Design review: a minibinder against a Roseobacteraceae response regulatory domain

The target is a response regulatory domain-containing protein from Roseobacteraceae; the sequence shown may be one domain of it.

Target sequence: MSRRRAVMILEDEVLVAFDLAGIVEDEGCEVVGPYHDVPEALAALEDCVPDLAILDVNLGSNTSEPVAQKLETMKVPFAFVTGYSSGKAKVPARFPEAPCLPKPVQPREIVRLMRDELERSDSDG

Starting binder sequence: NNNLSPEGKAYEKRQKLLKTLVKLFIEEAEKLEVEVKEMIRQAGTPPAKQLLRNTEEILRILKDPSIDLEDKYEARVKFARKLREFYAQ

Predicted starting complex, target first:
């Protein structure tokens, strides 16, 4: 029995979260969440281990870094999406290996990210 | 009841999440409605007018107390696709 891959989404703008959720679901994956804040995402991680997480860097008044830290200790791959137009994906300095995509996210970029990260974590090699 | 089965606990967690998401969805759809009405007032294009109709429709669904949370959440699928199409132009 094949297992559906579970992808966590943490994004405080709910319509952006729904857009991401649609892309994840269209790829045949299950969405964990989407969650709009750090406490809900951290609470969810006490109950499940997603295969991948997609995190907005900024969640309004705070950042997603506490969730990224937790995912790192759990050895769950994660990627950032960032809100801006300053021209560069701004990867938090603590997570230099994490992929980072600018908003508005392109479906092809998310799909490519998901395939790269889910294949890598699957350890098929 | 304070002795829910694991299935009951998962259902309650799901309902709590959906309640939060629907509340946020209503708030963002209301903001979008205001923004799109302003776009139409300045230069009403067919895509903007269609987005307004989609937004008003989703708000009616979300605010209908006879529709359960899961169905309200599922309604976001078509709406999110229309929104992506609008901003992809």
């Amino acid at each position: 029995m094949s297992r559906r891959r579970a992808v966590m989404i943490l994004e405080d703008e709910v319509l952006v979260a729904f857009d991401l959720a649609g892309i994840v679901e269209d790829e045949g994956c299950e969405v964990v969440g989407p969650y709009h804040d750090v406490p809900e995402a951290l609470a969810a991680l006490e109950d499940c281990v997603p295969d991948l997480a997609i995190l907005d860097v900024n969640l309004g008044s705070n950042t997603s870094e506490p969730v990224a830290q937790k995912l790192e200790t759990m050895k769950v791959p994660f990627a950032f999406v960032t809100g801006y137009s300053s021209g560069k994906a701004k990867v938090p300095a603590r997570f230099p290996e994490a992929p980072c995509l600018p908003k508005p996210v392109q479906p092809r970029e998310i799909v490519r990210l998901m395939r790269d990260e889910l294949e890598r974590s699957d350890s098929d090699g | 009841n304070n002795n829910l089965s694991p299935e009951g606990k998962a259902y309650e967690k799901r309902q709590k999440l959906l309640k939060t998401l629907v509340k946020l969805f209503i708030e963002e759809a209301e903001k979008l409605e205001v923004e799109v009405k302003e776009m139409i007032r300045q230069a009403g294009t067919p895509p903007a007018k269609q987005l307004l109709r989609n937004t008003e429709e989703i708000l009616r669904i979300l605010k209908d107390p006879s529709i359960d949370l899961e169905d309200k959440y599922e309604a976001r699928v078509k709406f999110a696709r229309k929104l992506r199409e609008f901003y992809a132009q």

Every structure and every binding outcome below was computed; nothing was measured in an experiment.

1. Carrying F to A at position 79, the complex with the target was predicted to be far less stable than that of the template, which here was the starting design. The template stayed as it was. F79 sits on the binder's third helix, where it made only slight contact with the target's L15. With A79, the model gave no dependable placement against the target. So small a contact does not account for so large a drop. Alanine removes most of a bulky aromatic side chain, and that loss may have mattered inside the binder itself.

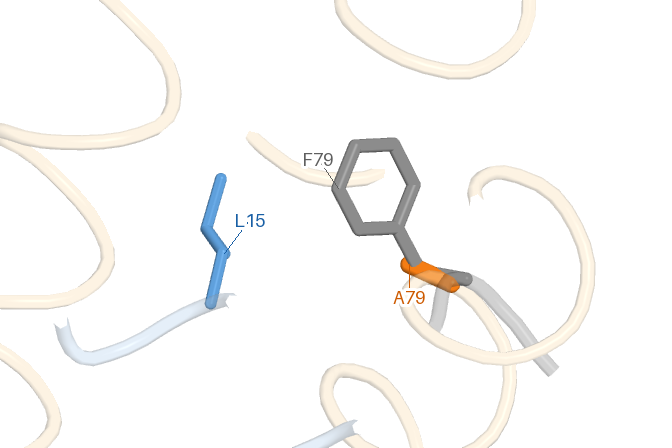
F to A at position 79, with the variant laid onto the earlier design's pose and the target's L15 drawn; the old side chain is gray, the new one orange and the target blue. Each close-up shows one of several predicted models, with close polar atoms joined by dashes; a bond that most other predictions lack is treated as absent in the text.

2. Binding strength for the K to F variant at position 13 was predicted to be far lower than for the template, which was kept. K13, on the binder's first helix, formed a salt bridge with D47, an acidic residue in a helix of the target. F13 came with no trustworthy binding pose, so its new surroundings cannot be described. The likely problem is charge: phenylalanine is neutral and cannot pair with an aspartate as lysine does.

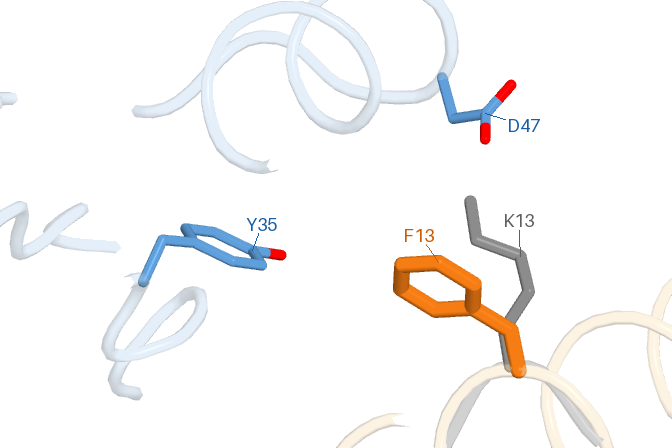
K to F at position 13, with the variant laid onto the earlier design's pose and the target's Y35 and D47 drawn.

3. Benchmarked against the template, the variant with Y to R at position 73 and R to V at position 84 ranked far lower for predicted binding, and neither substitution was kept. Both positions lie on the binder's third helix. Y73 had rested against the target's F18 and P34, while R84 had formed a salt bridge with the target's D19. No reliable pose was found for the pair. Valine has no charge to offer D19, which may be part of the reason, but the two substitutions came together and their effects cannot be separated.

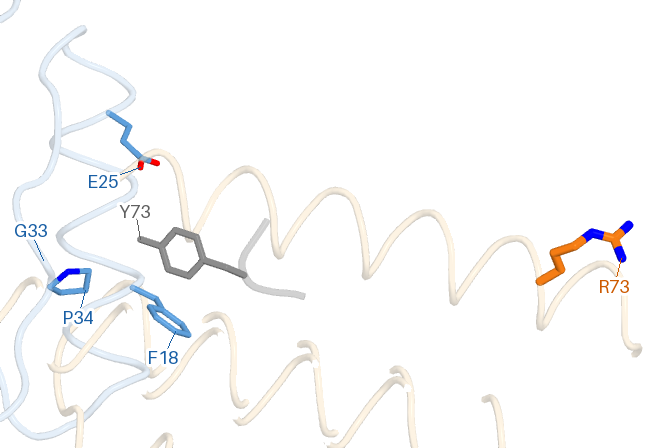
Y to R at position 73, with the variant laid onto the earlier design's pose and the target's F18, E25, G33 and P34 drawn.

4. The affinity of the F to L variant at position 25 was estimated to be far lower than that of the template, which did not change. F25 is on the first helix, and its ring lay against L15 and F18, two nonpolar residues in a helix of the target. The model could not place the L25 variant with any confidence. Leucine is also nonpolar, so greasiness alone was apparently not enough; its smaller, non-aromatic side chain may cover this patch less well.

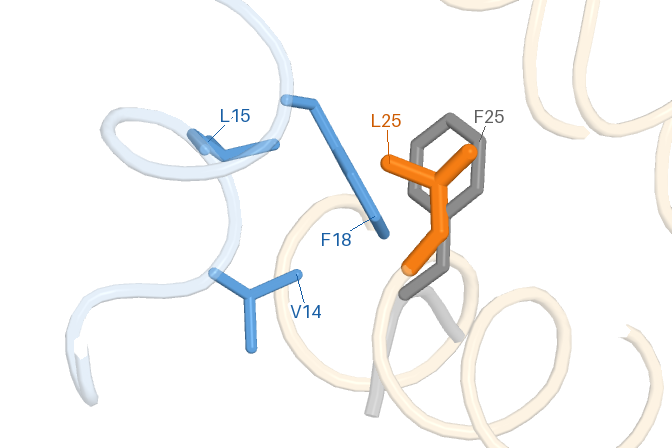
F to L at position 25, with the target's V14, L15 and F18 drawn.

5. Carrying T to Y at position 20 and E to M at position 28, the complex was predicted to be far less stable than the template's, and both substitutions were dropped. Both residues are on the first helix. T20 came only marginally close to the target's H36, and E28 lay against V14 and L15. No firm pose emerged for the variant. Methionine would seem at home beside V14 and L15, so the nonpolar surroundings do not explain the result. Tyrosine is much larger than threonine and may have crowded its site, though nothing here isolates either change.

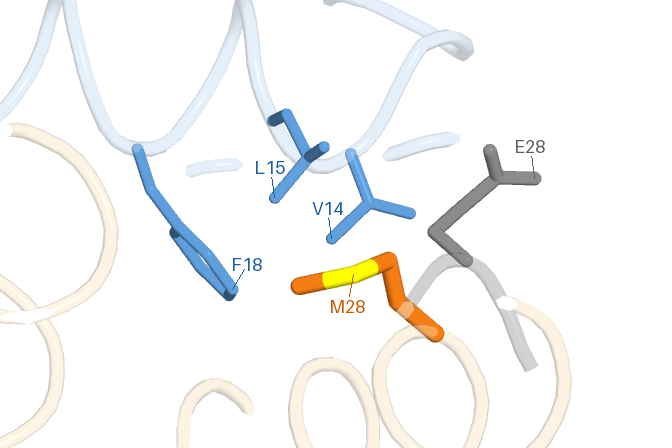
E to M at position 28, with the target's V14, L15 and F18 drawn.

6. Binding strength for the variant with L to M at position 4 and E to K at position 74 was predicted to be higher than for the template. Both substitutions were carried forward in a new template. Position 4 is in a loop near the start of the binder, and position 74 is on the third helix. Neither residue had a lasting contact with the target before or after the change. The contacts therefore do not explain the gain, and it cannot be assigned to one substitution or the other.

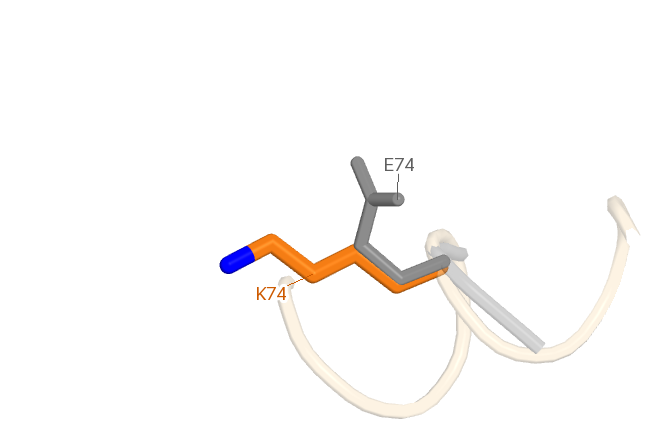
E to K at position 74, with no target residue close enough to be drawn.

7. Benchmarked against the new template, F to L at position 25 ranked far lower for predicted binding, and F25 was retained. This was the same substitution as in the fourth design, now tried alongside M4 and K74. This time the model did show where L25 went: it still touched the target's F18 but no longer rested on L15. That fits the idea that leucine is too small to span the patch F25 covers.

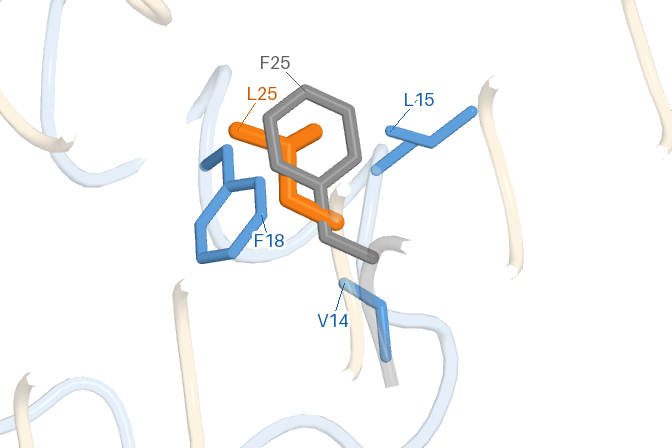
F to L at position 25 in the updated template, with the target's V14, L15 and F18 drawn.

8. The affinity of the variant with L to F at position 24 and F to Y at position 25 was estimated to be far lower than that of the template, which stood. These neighbors are on the first helix. L24 had packed against the target's V14 and H36, and F25 against L15 and F18. The new pair had no pose that could be relied on. Tyrosine keeps the aromatic ring but adds a polar hydroxyl, which may suit a nonpolar patch poorly. The larger side chain at position 24 could equally be responsible.

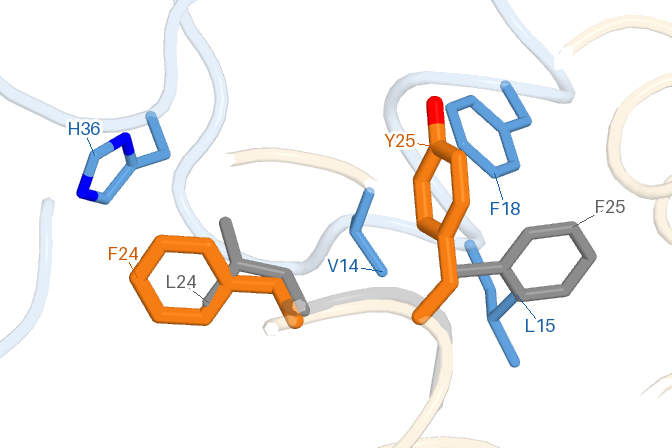
L to F at position 24 and F to Y at position 25, with the variant laid onto the earlier design's pose and the target's V14, L15, F18 and H36 drawn.

9. Carrying L to W at position 21 and F to E at position 79, the complex was predicted to be far less stable than the template's, and neither substitution was kept. L21, on the first helix, had sat against the target's F18 and P34. W21 reached much further, touching V14, A17, F18, P34, Y35 and H36 and hydrogen bonding to the backbone of P34. R14 of the binder also gained a hydrogen bond to the backbone of G33, and F25 reached V14. F79's slight contact with L15 disappeared with glutamate. The added contacts run against the outcome. Replacing a large nonpolar residue with a charged one at position 79 may have been costly, but the pair leaves that open.

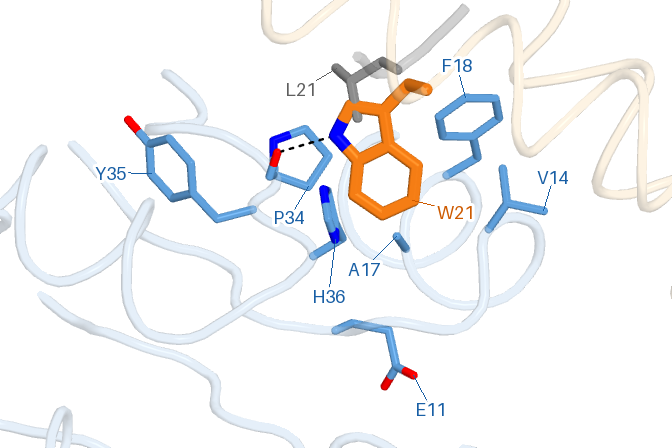
L to W at position 21, with the target's E11, V14, A17, F18, P34, Y35 and H36 drawn.

10. Binding strength for the variant with F to P at position 25 and A to G at position 80 was predicted to be far lower than for the template, which was unchanged. F25 had covered the target's L15 and F18 from the first helix, and A80 had touched F18 from the third. The model offered no credible pose for the variant. Proline commonly disrupts helices and also lacks the aromatic ring, so it is a plausible cause, although glycine was introduced at the same time.

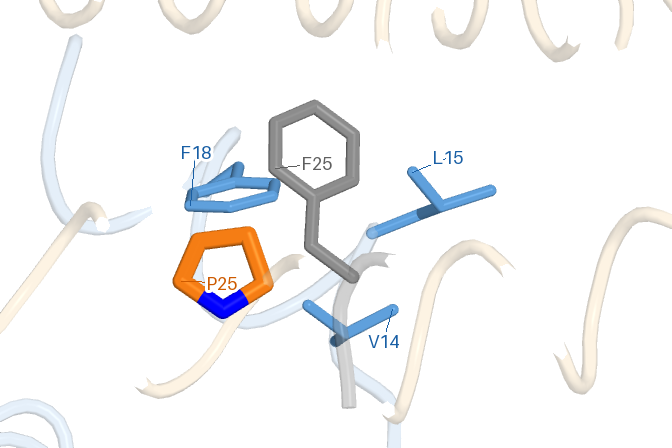
F to P at position 25, with the target's V14, L15 and F18 drawn.

11. Benchmarked against the template, V to N at position 22 ranked higher for predicted binding and was carried forward. Position 22 is on the first helix, and neither V22 nor N22 had a stable contact with the target. Changes appeared elsewhere: F25 now also reached V14, and Y73 packed on the target's E25 and hydrogen bonded to it, while R76 lost its salt bridge with E25. These shifts may have contributed, but the contacts do not show how asparagine at position 22 would cause them.

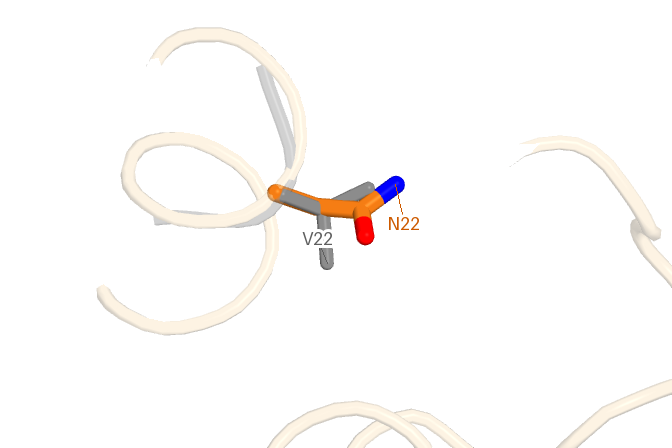
V to N at position 22, with no target residue close enough to be drawn.

12. The affinity of the variant with L to Y at position 17 and R to K at position 81 was estimated to be lower than that of the template, which was kept. L17, on the first helix, had rested on G33 and Y35 in a loop of the target. Y17 touched Y35, H36 and E40, with hydrogen bonds to H36 and to the backbone of P34 and H36. On the third helix, R81 had held a salt bridge with D26, whereas K81 came only loosely near D19 and D26. The weakened charge pairing may have outweighed the new loop contacts, but the two substitutions were not tested apart.

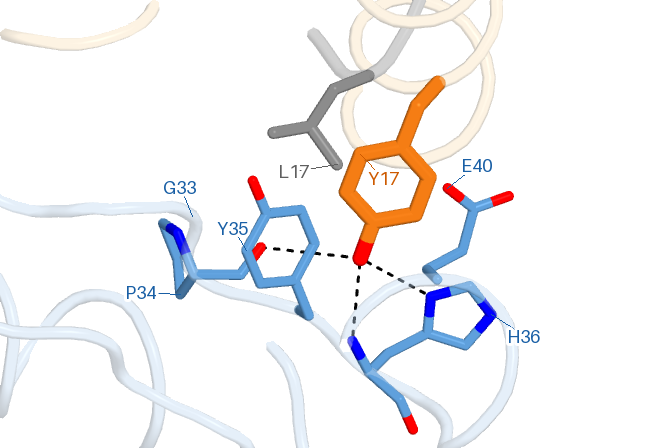
L to Y at position 17, with the target's G33, P34, Y35, H36 and E40 drawn.

13. Carrying Y to Q at position 73, the complex was predicted to be about as stable as the template's, and the substitution was not adopted. Y73 had packed on F18 and E25 and hydrogen bonded to E25. Q73 still touched F18 but hydrogen bonded to the backbone of G33 instead. Nearby, V77 gained contact with F18 and R81 a salt bridge with E25, while A80 and R84 no longer packed on D19. Glutamine is polar and uncharged, so one hydrogen bond may simply have stood in for another.

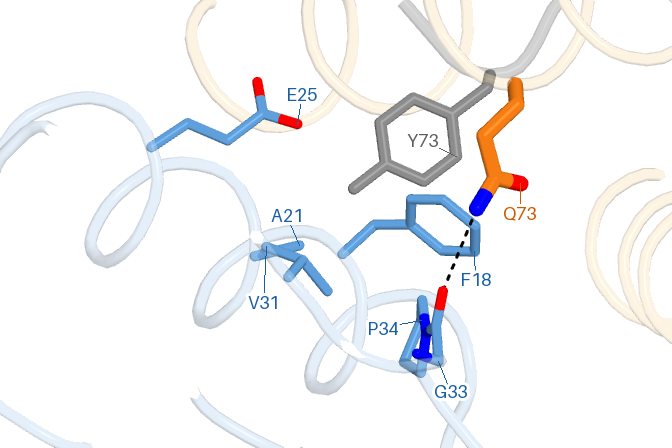
Y to Q at position 73, with the target's F18, A21, E25, V31, G33 and P34 drawn.

14. Binding strength for the R to L variant at position 81 was predicted to be far lower than for the template, so R81 remained. Its salt bridge with the target's D26 had no counterpart in the variant, for which no convincing pose was obtained. Leucine is uncharged and cannot pair with an acidic residue, which probably explains much of the loss. Here the position was changed alone, so the effect belongs to this substitution.

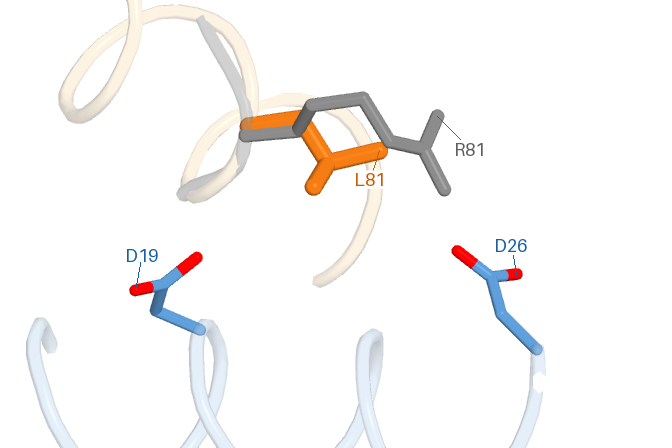
R to L at position 81, with the variant laid onto the earlier design's pose and the target's D19 and D26 drawn.

15. Benchmarked against the template, F to K at position 25 ranked far lower for predicted binding, and the template stood. F25 was by now packed on V14, L15 and F18. K25 gave no pose firm enough to interpret. A positive charge is a poor match for three nonpolar side chains, and lysine has no ring to replace the one removed.

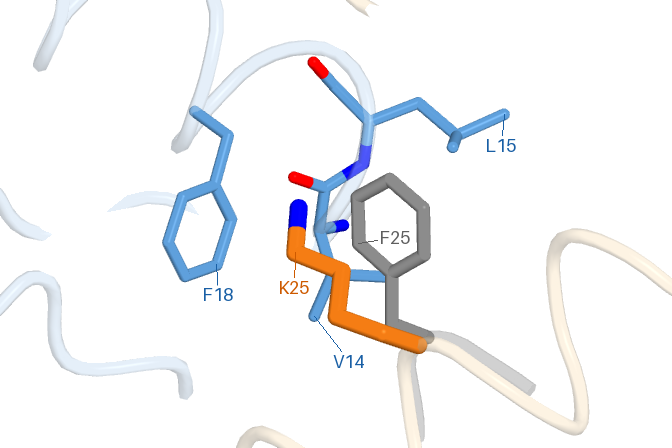
F to K at position 25, with the variant laid onto the earlier design's pose and the target's V14, L15 and F18 drawn.

16. The affinity of the Y to E variant at position 73 was estimated to be lower than that of the template, which did not change. E73 still packed on the target's F18, but the hydrogen bond that Y73 had made to E25 was gone, and two negative charges now lay close together. Repulsion between them is the likely reason. The neutral glutamine tried earlier at this position avoided that conflict.

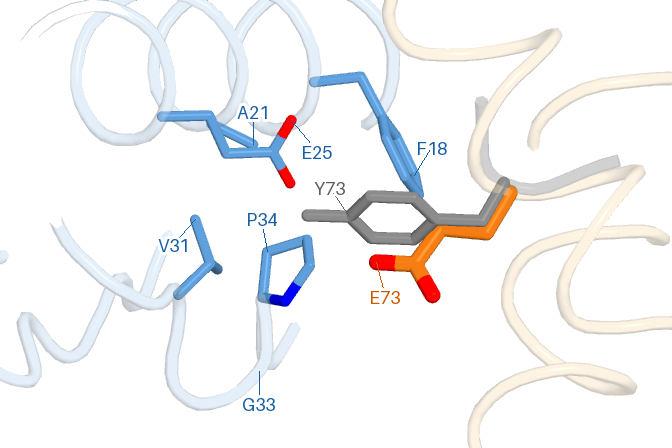
Y to E at position 73, with the target's F18, A21, E25, V31, G33 and P34 drawn.

17. Carrying L to N at position 17 and A to G at position 80, the complex was predicted to be about as stable as the template's, and neither substitution was adopted. L17 had packed on G33 and Y35; N17 kept Y35 and hydrogen bonded to the backbone of P34. A80's contacts with F18 and D19 became marginal with glycine. Elsewhere, K13 gained a salt bridge with E46 and a hydrogen bond to the backbone of A43, and L21 reached V14, while Y73 stopped packing on E25. Polar asparagine can suit an exposed loop backbone, so gains and losses may have roughly balanced.

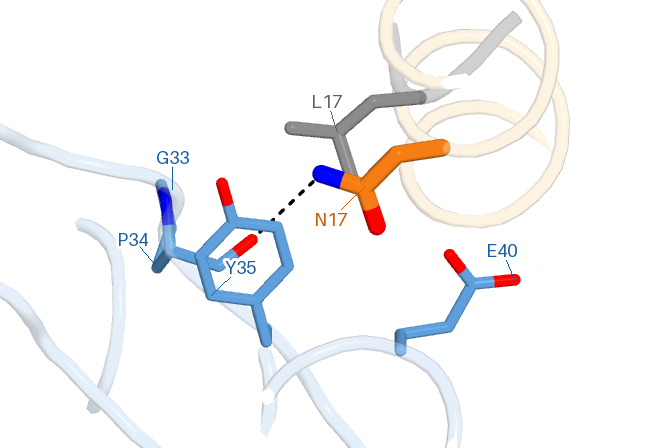
L to N at position 17, with the target's G33, P34, Y35 and E40 drawn.

The best design overall was therefore the template from the eleventh design, which carries L to M at position 4, V to N at position 22 and E to K at position 74. It was predicted to bind far better than the starting design.

Final binder sequence: NNNMSPEGKAYEKRQKLLKTLNKLFIEEAEKLEVEVKEMIRQAGTPPAKQLLRNTEEILRILKDPSIDLEDKYKARVKFARKLREFYAQ

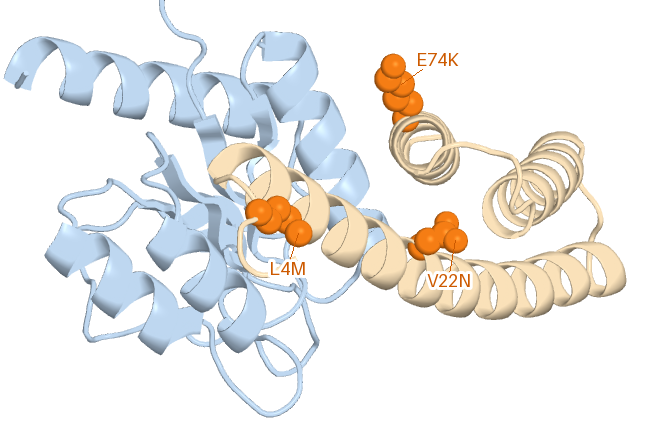
The whole final complex, with the target in pale blue, the binder in pale orange and the side chains that differ from the start as orange spheres.

What this target wants from a binder, as far as the predictions go, is a nonpolar core flanked by positive charges. The core centers on F25, which packs on the target's V14, L15 and F18. The predictions favor keeping phenylalanine there: leucine and lysine each fared far worse alone, and tyrosine and proline did so in company with other changes. L21, L24 and E28 also line this surface, but they were altered only alongside other residues, so their own needs remain unclear.

Around the core, the target presents acidic residues. The predictions favor lysine at position 13, facing D47, and arginine at position 81, facing D26; removing either charge alone was heavily penalized. Lysine at 81 came with a smaller drop, but position 17 changed too. R84 pairs with D19 and is sensibly kept, though its only substitution was also part of a pair.

Position 73, beside F18 and E25, appears to accept tyrosine or neutral, polar glutamine, while glutamate is best avoided near E25. Position 17, facing the G33 to H36 loop, may accept asparagine as well as leucine, a result shared with glycine at position 80. F79 deserves protection despite its slight contact with the target, since alanine alone was strongly disfavored.

Finally, the predicted gains all came from positions without steady target contacts: 22 alone, and 4 and 74 together. Such sites merit attention once the core and its charge pairs are in place, and a larger contact set, as with tryptophan at position 21, should not be taken as a sign of stronger binding.